Designing a minibinder against a COQ10 START domain protein

The target is a coenzyme Q-binding protein from Rhodospirillales that contains a COQ10 START domain. The site is an exposed strand edge with helices and loops beside it. A 73-residue minibinder pairs its second strand with that edge and rests its second helix nearby.

Target sequence: MFDLVADVQRYPEFLPTWQAVRVRNTKDDGYDTDQVVRLGPVRHTFTTHTQLSAPNAIRVQSSQAPFRQFELLWTFDVADDGGCLITLDVTFELRSRALSALGMLLSRDSVDRMITAFEDRAHRMYGPPANTSHDC

Starting binder, the first lead: SEEEEAELEANIARVREIFAEAAEEMGEEEAQRELEFVIAFLRQGATVEVYRDDDGYWFVFFAFNAARLRLSQ

Structure prediction before any mutation:
């Protein structure tokens, strides 16, 4: 799962809201991403910085307007039964009036659809989850 | 629990009061839409803070767990 989430250039292949992705400044521990996301007729462009802590964590940050703060923290742990535990924690701060423009993107329903798409992509790439590697 | 429900209702009451004040500047319809988003996040267990900065602009802070998945072996 770490590799799937870290490979942002593949997002347009399975995340319908992601229209385009460009990666810049790639290093061993991170990269910058320019992305275009579409919700209905509205297109949003934004830039994020990604910190990679393989194989356990991915931190995505932005301070681009309208965000004064934005952070995603992905964590990947091996469960006691050998499975994979994935968490996503979201923090953001923005001007109140920007909620009407971005609230649908950041809504629980939008996040749930994104997570389902990641699960579906993982099943297509790795097959049935019966023998997950020690790495997430 | 009764403590969690009481805390939720207190937080909802607090944000309703804040958005009633904010509506004087942003308009009633806009304030109501944003309040509904904030309440939805609160009901899902998010931490929400609404405040006015030094320049007088209203800000909303959200922190929440968006996903907890277990891919079985």
């Amino acid at each position: 799962m770490f590799d799937l989430v870290a490979d942002v250039q593949r997002y347009p292949e399975f995340l319908p809201t992601w229209q385009a992705v460009r990666v810049r400044n790639t290093k061993d521990d991170g990269y910058d991403t320019d992305q275009v996301v579409r919700l209905g007729p509205v297109r949003h462009t934004f830039t994020t910085h990604t910190q990679l802590s393989a194989p356990n964590a991915i931190r995505v940050q932005s301070s681009q307007a309208p965000f004064r703060q934005f952070e995603l923290l992905w964590t990947f742990d091996v469960a006691d039964d050998g499975g994979c535990l994935i968490t996503l924690d979201v923090t953001f701060e923005l001007r109140s009036r920007a909620l009407s423009a971005l609230g649908m993107l950041l809504s629980r329903d939008s996040v749930d659809r994104m997570i389902t798409a990641f699960e579906d992509r993982a099943h297509r790439m790795y097959g049935p989850p019966a023998n997950t590697s020690h790495d997430c | 629990s009764e403590e969690e429900e009481a805390e939720l209702e207190a937080n909802i009451a607090r944000v309703r009061e804040i958005f009633a004040e904010a509506a004087e500047e942003m308009g009633e319809e806009e304030a109501q839409r944003e309040l509904e988003f904030v309440i939805a996040f609160l009901r899902q267990g998010a931490t929400v803070e609404v405040y006015r900065d030094d320049d007088g602009y209203w800000f909303v802070f959200f922190a929440f767990n968006a996903a907890r998945l277990r891919l079985s072996q």

All structures and outcomes here come from computation, and none has been checked by experiment. Each variant is made from the current lead and compared with it.

Q: What does tyrosine in place of the binder's Phe64, on the pairing strand, do?

A: Predicted affinity is essentially unchanged. The ring stays on target Val90 but trades Phe92 for Arg108, and a hydrogen bond forms to the target's Leu106 backbone. Binder Asn65 loses hydrogen bonds, so gains and losses may cancel.

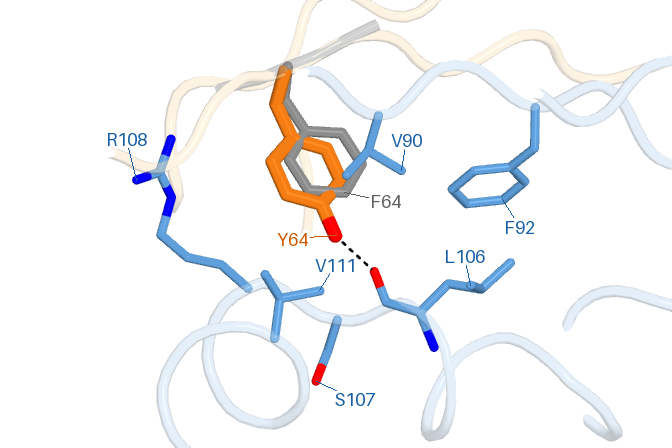
Tyrosine in place of Phe64 near target Val90, Phe92, Leu106 and Arg108, with the old side chain gray, the new one orange and target residues blue. Only one of the repeated predictions is pictured each time, with dashes for its possible hydrogen bonds; only those that persist from model to model count as bonds in the text.

Q: And aspartate in place of Glu25, in the binder's first helix?

A: Predicted affinity holds steady. Glu25 bonds through its backbone to target Arg97, whereas aspartate makes no lasting contact, so that bond seems dispensable.

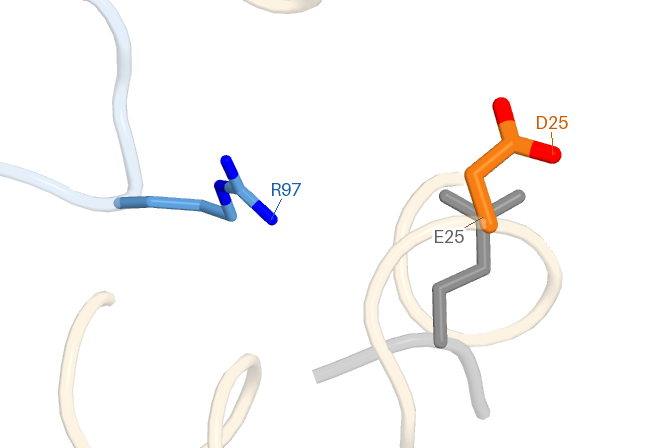
Aspartate in place of Glu25, with target Arg97.

Q: What about asparagine in place of Gln73, the binder's final residue?

A: There is no real change in predicted affinity. Glutamine only grazes target Gly82, Gly83 and Ala130, leaving the shorter amide little to lose.

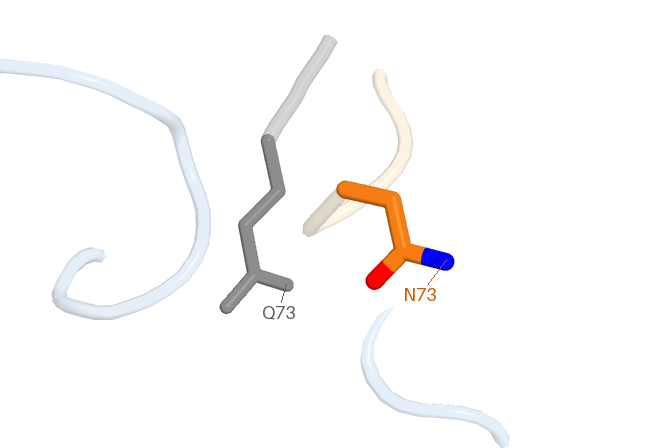
Asparagine in place of Gln73, with the old binder overlaid on the new pose and no target residue near enough to draw.

Q: How does isoleucine fare in place of Arg70, late in the binder's pairing strand?

A: Predicted affinity stays level. Arginine's salt bridge to target Asp81 gives way to packing against Met1, Ile86 and Glu119 and backbone pairing with Cys84, apparently an even exchange.

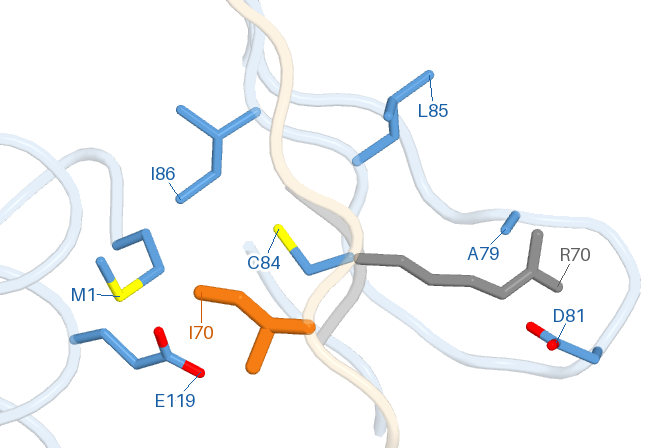
Isoleucine in place of Arg70, with target Met1, Asp81, Cys84, Ile86 and Glu119.

Q: What follows from methionine in place of Leu71, in the binder's tail?

A: Again, predicted affinity is about the same. Both hydrophobic residues lie against target Met1 and Ile86 and pair with Cys84. Methionine also reaches His123, to no evident benefit.

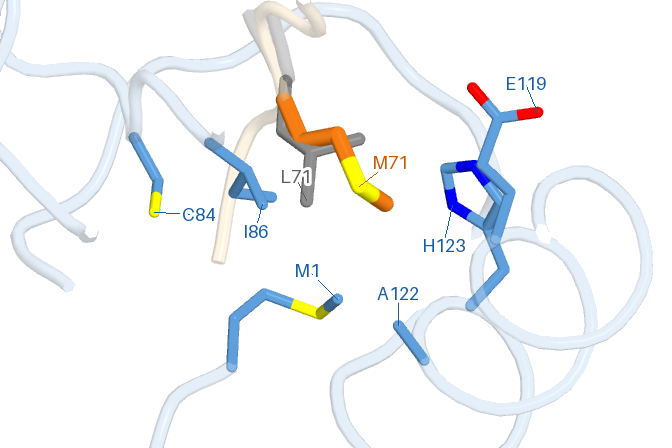
Methionine in place of Leu71, with target Met1, Cys84, Ile86 and His123.

Q: Suppose the binder takes asparagine in place of Glu34, tryptophan in place of Phe62 and threonine in place of Ala66?

A: Predicted affinity decreases sharply. In the current lead, Glu34 bonds to target Ser96, Phe62 rests on Phe92 and Leu99, and Ala66 pairs with Leu88. The variant cannot be placed reliably on the target, and no single edit can be blamed.

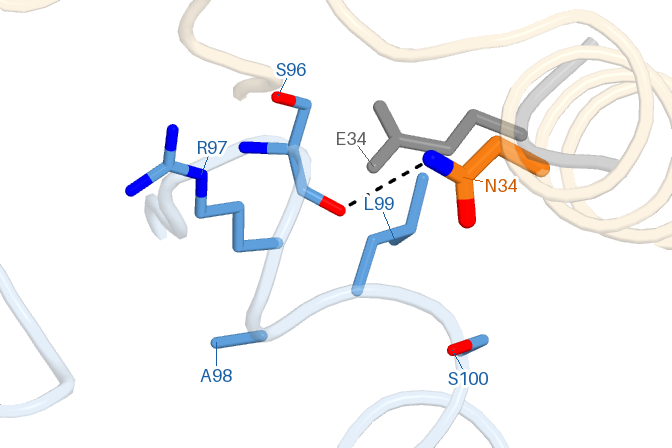
Asparagine in place of Glu34, with target Ser96, Arg97 and Leu99.

Q: What of leucine in place of Val60, aspartate in place of Asn65 and glycine in place of Ala66, all on the binder's pairing strand?

A: The decrease in predicted affinity is large, and the binder's position becomes uncertain. The original residues bond to target Leu94, Asp89 and Leu88, respectively. Aspartate might repel Asp89 and glycine might loosen the strand, but neither idea is tested alone.

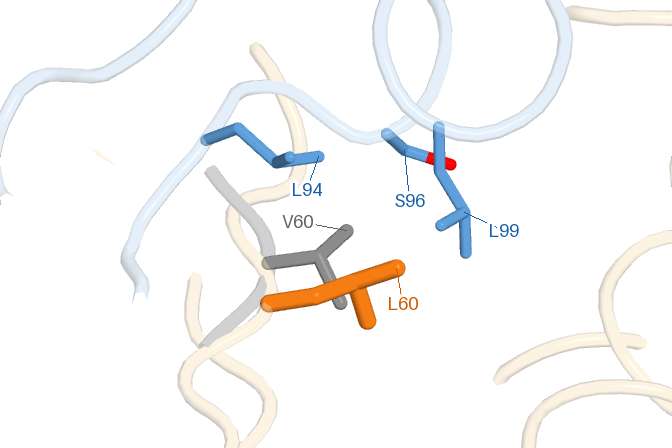
Leucine in place of Val60, with target Leu94, Ser96 and Leu99.

Q: What does serine in place of Ala67 do on that same strand?

A: Predicted affinity hardly moves. Alanine pairs with target Leu88 and touches Ile115, while serine hydrogen-bonds to Thr87 instead. Binder Phe41 gains packing and Glu34 loses some, which may balance out.

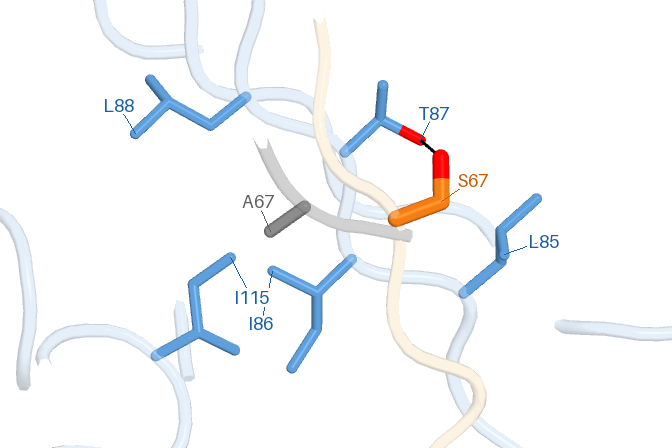
Serine in place of Ala67, with target Thr87, Leu88 and Ile115.

Q: And isoleucine in place of Phe37, in the binder's second helix?

A: Predicted affinity increases, and this variant becomes the current lead. Phenylalanine lies against target Gly103, whereas isoleucine meets Leu99, and binder Phe41 now reaches Leu106. The smaller, branched side chain probably seats the helix better on this hydrophobic patch.

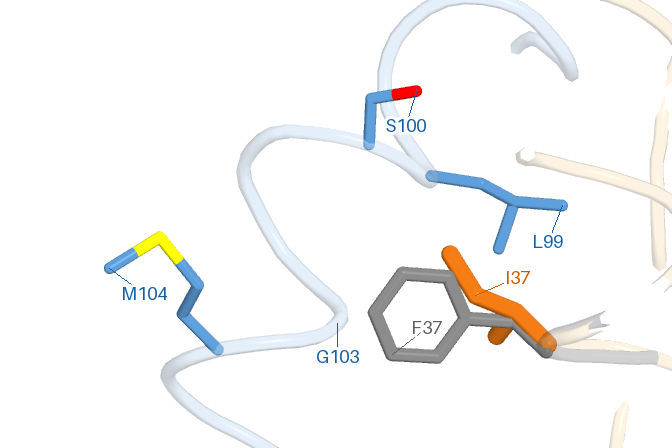
Isoleucine in place of Phe37, with target Leu99 and Gly103.

Q: What happens with threonine in place of Phe62, midway along the binder's pairing strand?

A: Predicted affinity decreases steeply. Phenylalanine pairs with target Phe92 and packs against it and Leu99, but threonine merely brushes Val90 and Thr91. Binder Trp58 also loses its pairing with target Ser96, suggesting that the ring anchors a whole stretch of strand.

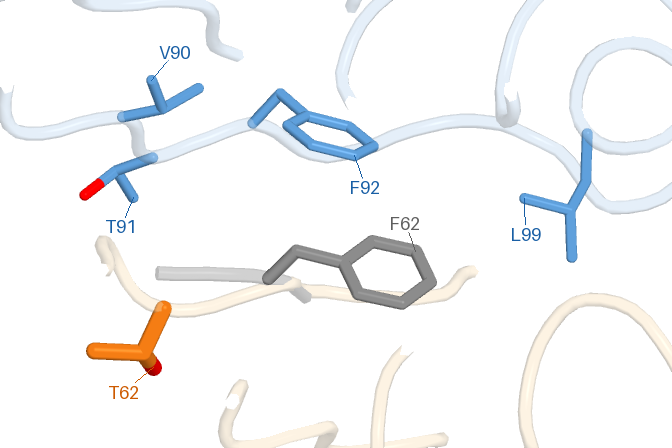
Threonine in place of Phe62, with target Val90, Thr91, Phe92 and Leu99.

Q: How about glutamine in place of Phe19, in the binder's first helix?

A: Predicted affinity decreases. Phenylalanine scarcely reaches target Ser96 and glutamine has no stable contact, so the interface explains little. The ring may support the binder's own fold.

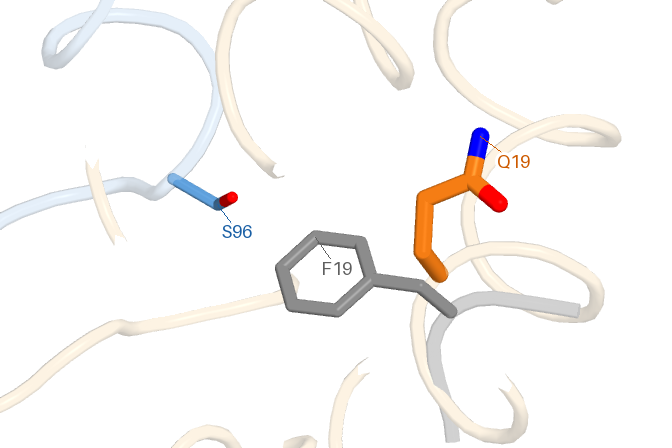
Glutamine in place of Phe19, with target Ser96.

Q: What does serine in place of Ala67 do now that the binder carries Ile37?

A: This time predicted affinity increases, and Ser67 joins the current lead. Position 67 again leaves target Leu88 and Ile115 for Thr87. Binder Gln44 gains hydrogen bonds to target Arg108 and Asp109, and binder Phe62 reaches Leu94. The strand's end also shifts register, with binder Arg68 replacing Leu69 opposite target Ile86. Serine's value seems to depend on its background.

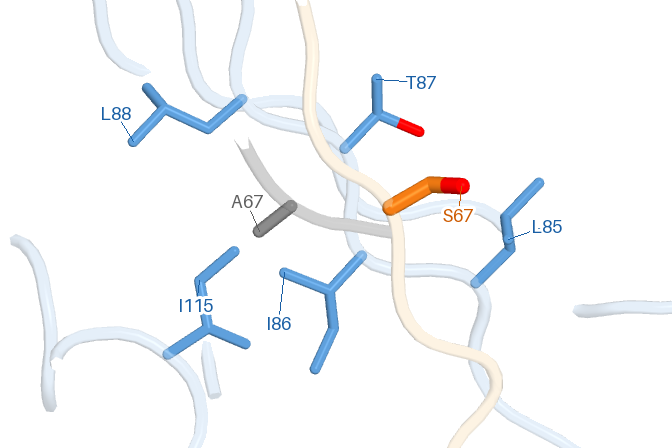
Serine in place of Ala67 in the Ile37 binder, with target Thr87, Leu88 and Ile115.

Q: What comes of tryptophan in place of Glu34, in the binder's second helix?

A: A decrease in predicted affinity follows. Both residues pack on target Ser96 and Leu99, but the hydrogen bond moves from Ser96's side chain to its backbone, and binder Phe62 loses target Leu94. The bulky ring may crowd this corner.

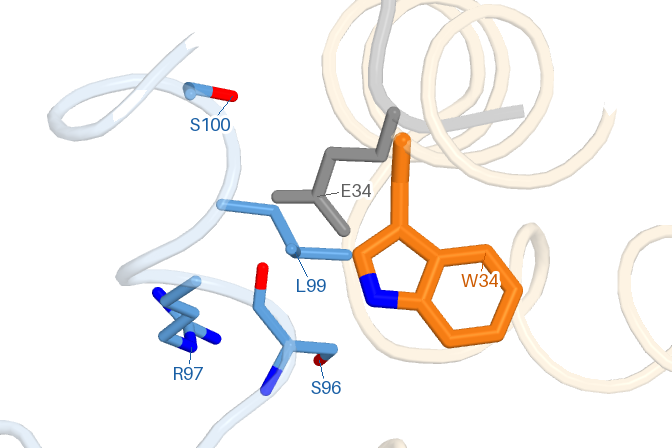
Tryptophan in place of Glu34, with target Ser96 and Leu99.

Q: And glutamine in place of Glu34?

A: Predicted affinity is much as before, and the edit is not kept. Glutamine preserves the packing and the bond to target Ser96's side chain, and adds one to its backbone. The negative charge appears unnecessary.

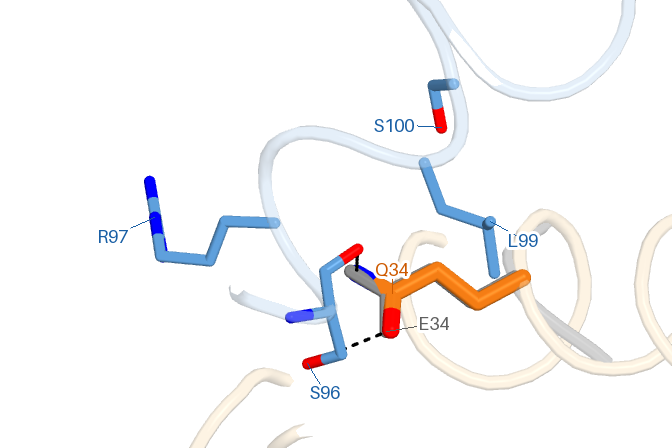
Glutamine in place of Glu34, with target Ser96 and Leu99.

Q: What about phenylalanine in place of Arg68, on the binder's pairing strand?

A: Here predicted affinity decreases. Arginine forms a salt bridge with target Glu119 and hydrogen bonds with Thr116 and the Asp112 backbone. Phenylalanine keeps only the Ile86 pairing and Ile115 packing, so this acidic helix face likely favors a positive hydrogen-bond donor.

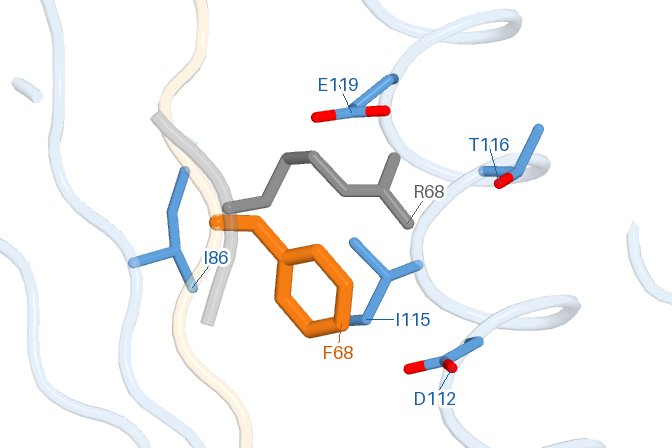
Phenylalanine in place of Arg68, with target Ile86, Asp112, Ile115, Thr116 and Glu119.

Q: How does asparagine fare in place of Trp58, early in that strand?

A: Predicted affinity decreases greatly. Backbone pairing with target Ser96 passes from Trp58 to binder Tyr57, and Tyr57 and Phe59 lose packing on target Arg95 and Leu94. Since tryptophan binds through its backbone, its ring may serve to hold the strand in shape.

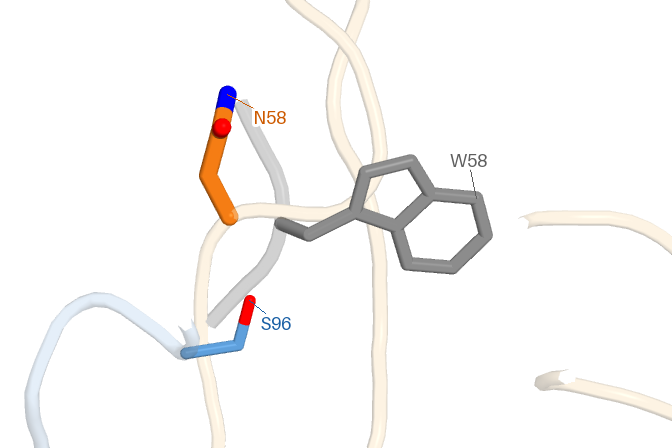
Asparagine in place of Trp58, with target Ser96.

Q: What does histidine in place of the binder's Leu69 do?

A: It leaves predicted affinity about where it was. Packing on target Leu85 is swapped for contact with Ala79 and a hydrogen bond to Asp81, so this position seems to accept either chemistry.

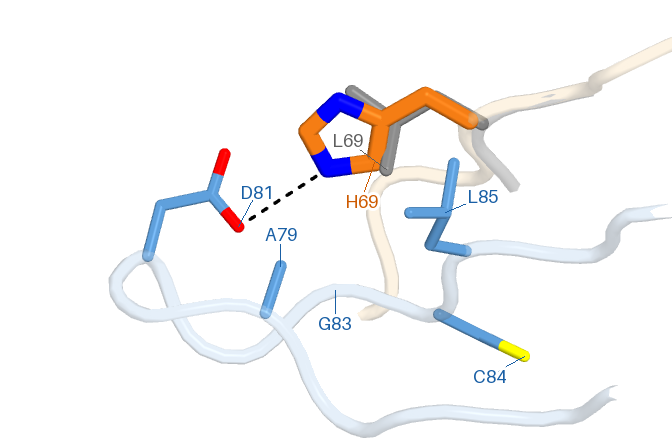
Histidine in place of Leu69, with target Ala79, Asp81 and Leu85.

Q: Suppose the binder takes glutamine in place of Glu34, glutamate in place of Ala40 and valine in place of Ala66?

A: Predicted affinity increases, and all three edits enter the current lead. Gln34 adds its bond to the target's Ser96 backbone, and Glu40 touches Met104 as alanine does. Val66 keeps the Leu88 pairing and gains packing on target Val111, Asp112 and Ile115, while binder Arg68 adds a salt bridge to Asp112. Valine suits strands and plausibly fills space here, but although glutamine alone is neutral, the credit cannot be assigned to one edit.

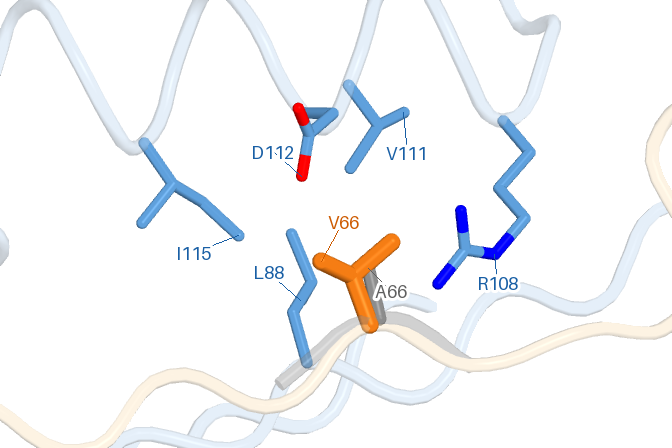
Valine in place of Ala66, with target Leu88, Val111, Asp112 and Ile115.

Q: What of tyrosine in place of Phe62, asparagine in place of Phe64 and leucine in place of Ser67, along the binder's pairing strand?

A: Predicted affinity decreases markedly. The phenylalanines pair with target Phe92 and Val90 and pack into the surrounding hydrophobic surface. In the variant the binder shifts: Tyr62 and Asn64 both bond to target Asp89, and position 67 leaves Thr87 for Ile86 and Ile115. Lost aromatic packing is a likely cause, though the edits cannot be separated.

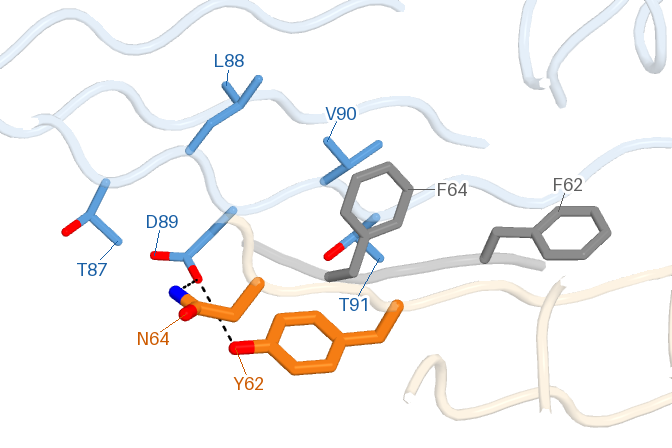
Asparagine in place of Phe64 and tyrosine in place of Phe62, with the old binder overlaid on the new pose, near target Thr87, Asp89 and Val90.

The best design overall carries Gln34, Ile37, Glu40, Val66 and Ser67. Its predicted affinity is far above that of the starting binder, and its interface is modelled with confidence.

Final sequence: SEEEEAELEANIARVREIFAEAAEEMGEEEAQRQLEIVIEFLRQGATVEVYRDDDGYWFVFFAFNVSRLRLSQ

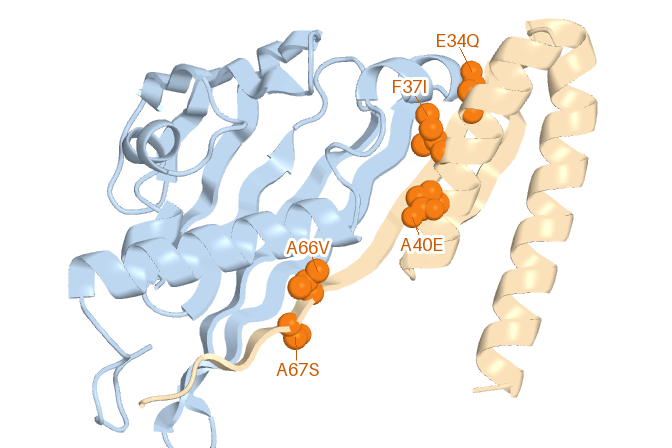
The final complex, with the target pale blue, the binder pale orange and side chains that differ from the start as orange spheres.

For this target, the predictions favor a strand that pairs with the edge from Cys84 to Ser96, through binder positions 58, 60, 62, 64, 66, 68 and 70. They favor tryptophan at 58, phenylalanine at 62 against target Phe92, Leu94 and Leu99, and an aromatic ring at 64. Arginine at 68 complements target Asp112 and Glu119. Serine at 67 helps once Ile37 is present, and valine at 66 belongs to a favorable combination with Gln34 and Glu40.

On the binder's helix, they favor isoleucine at 37 against target Leu99 and glutamate or glutamine at 34 beside Ser96, with Phe41 and Gln44 adding packing and hydrogen bonds. Binder positions 25, 69, 70, 71 and 73 tolerate the edits tried. The predictions argue against small polar residues at 58 or 62, a bulky ring at 34, phenylalanine at 68 and glutamine at 19, even though that last position hardly meets the target.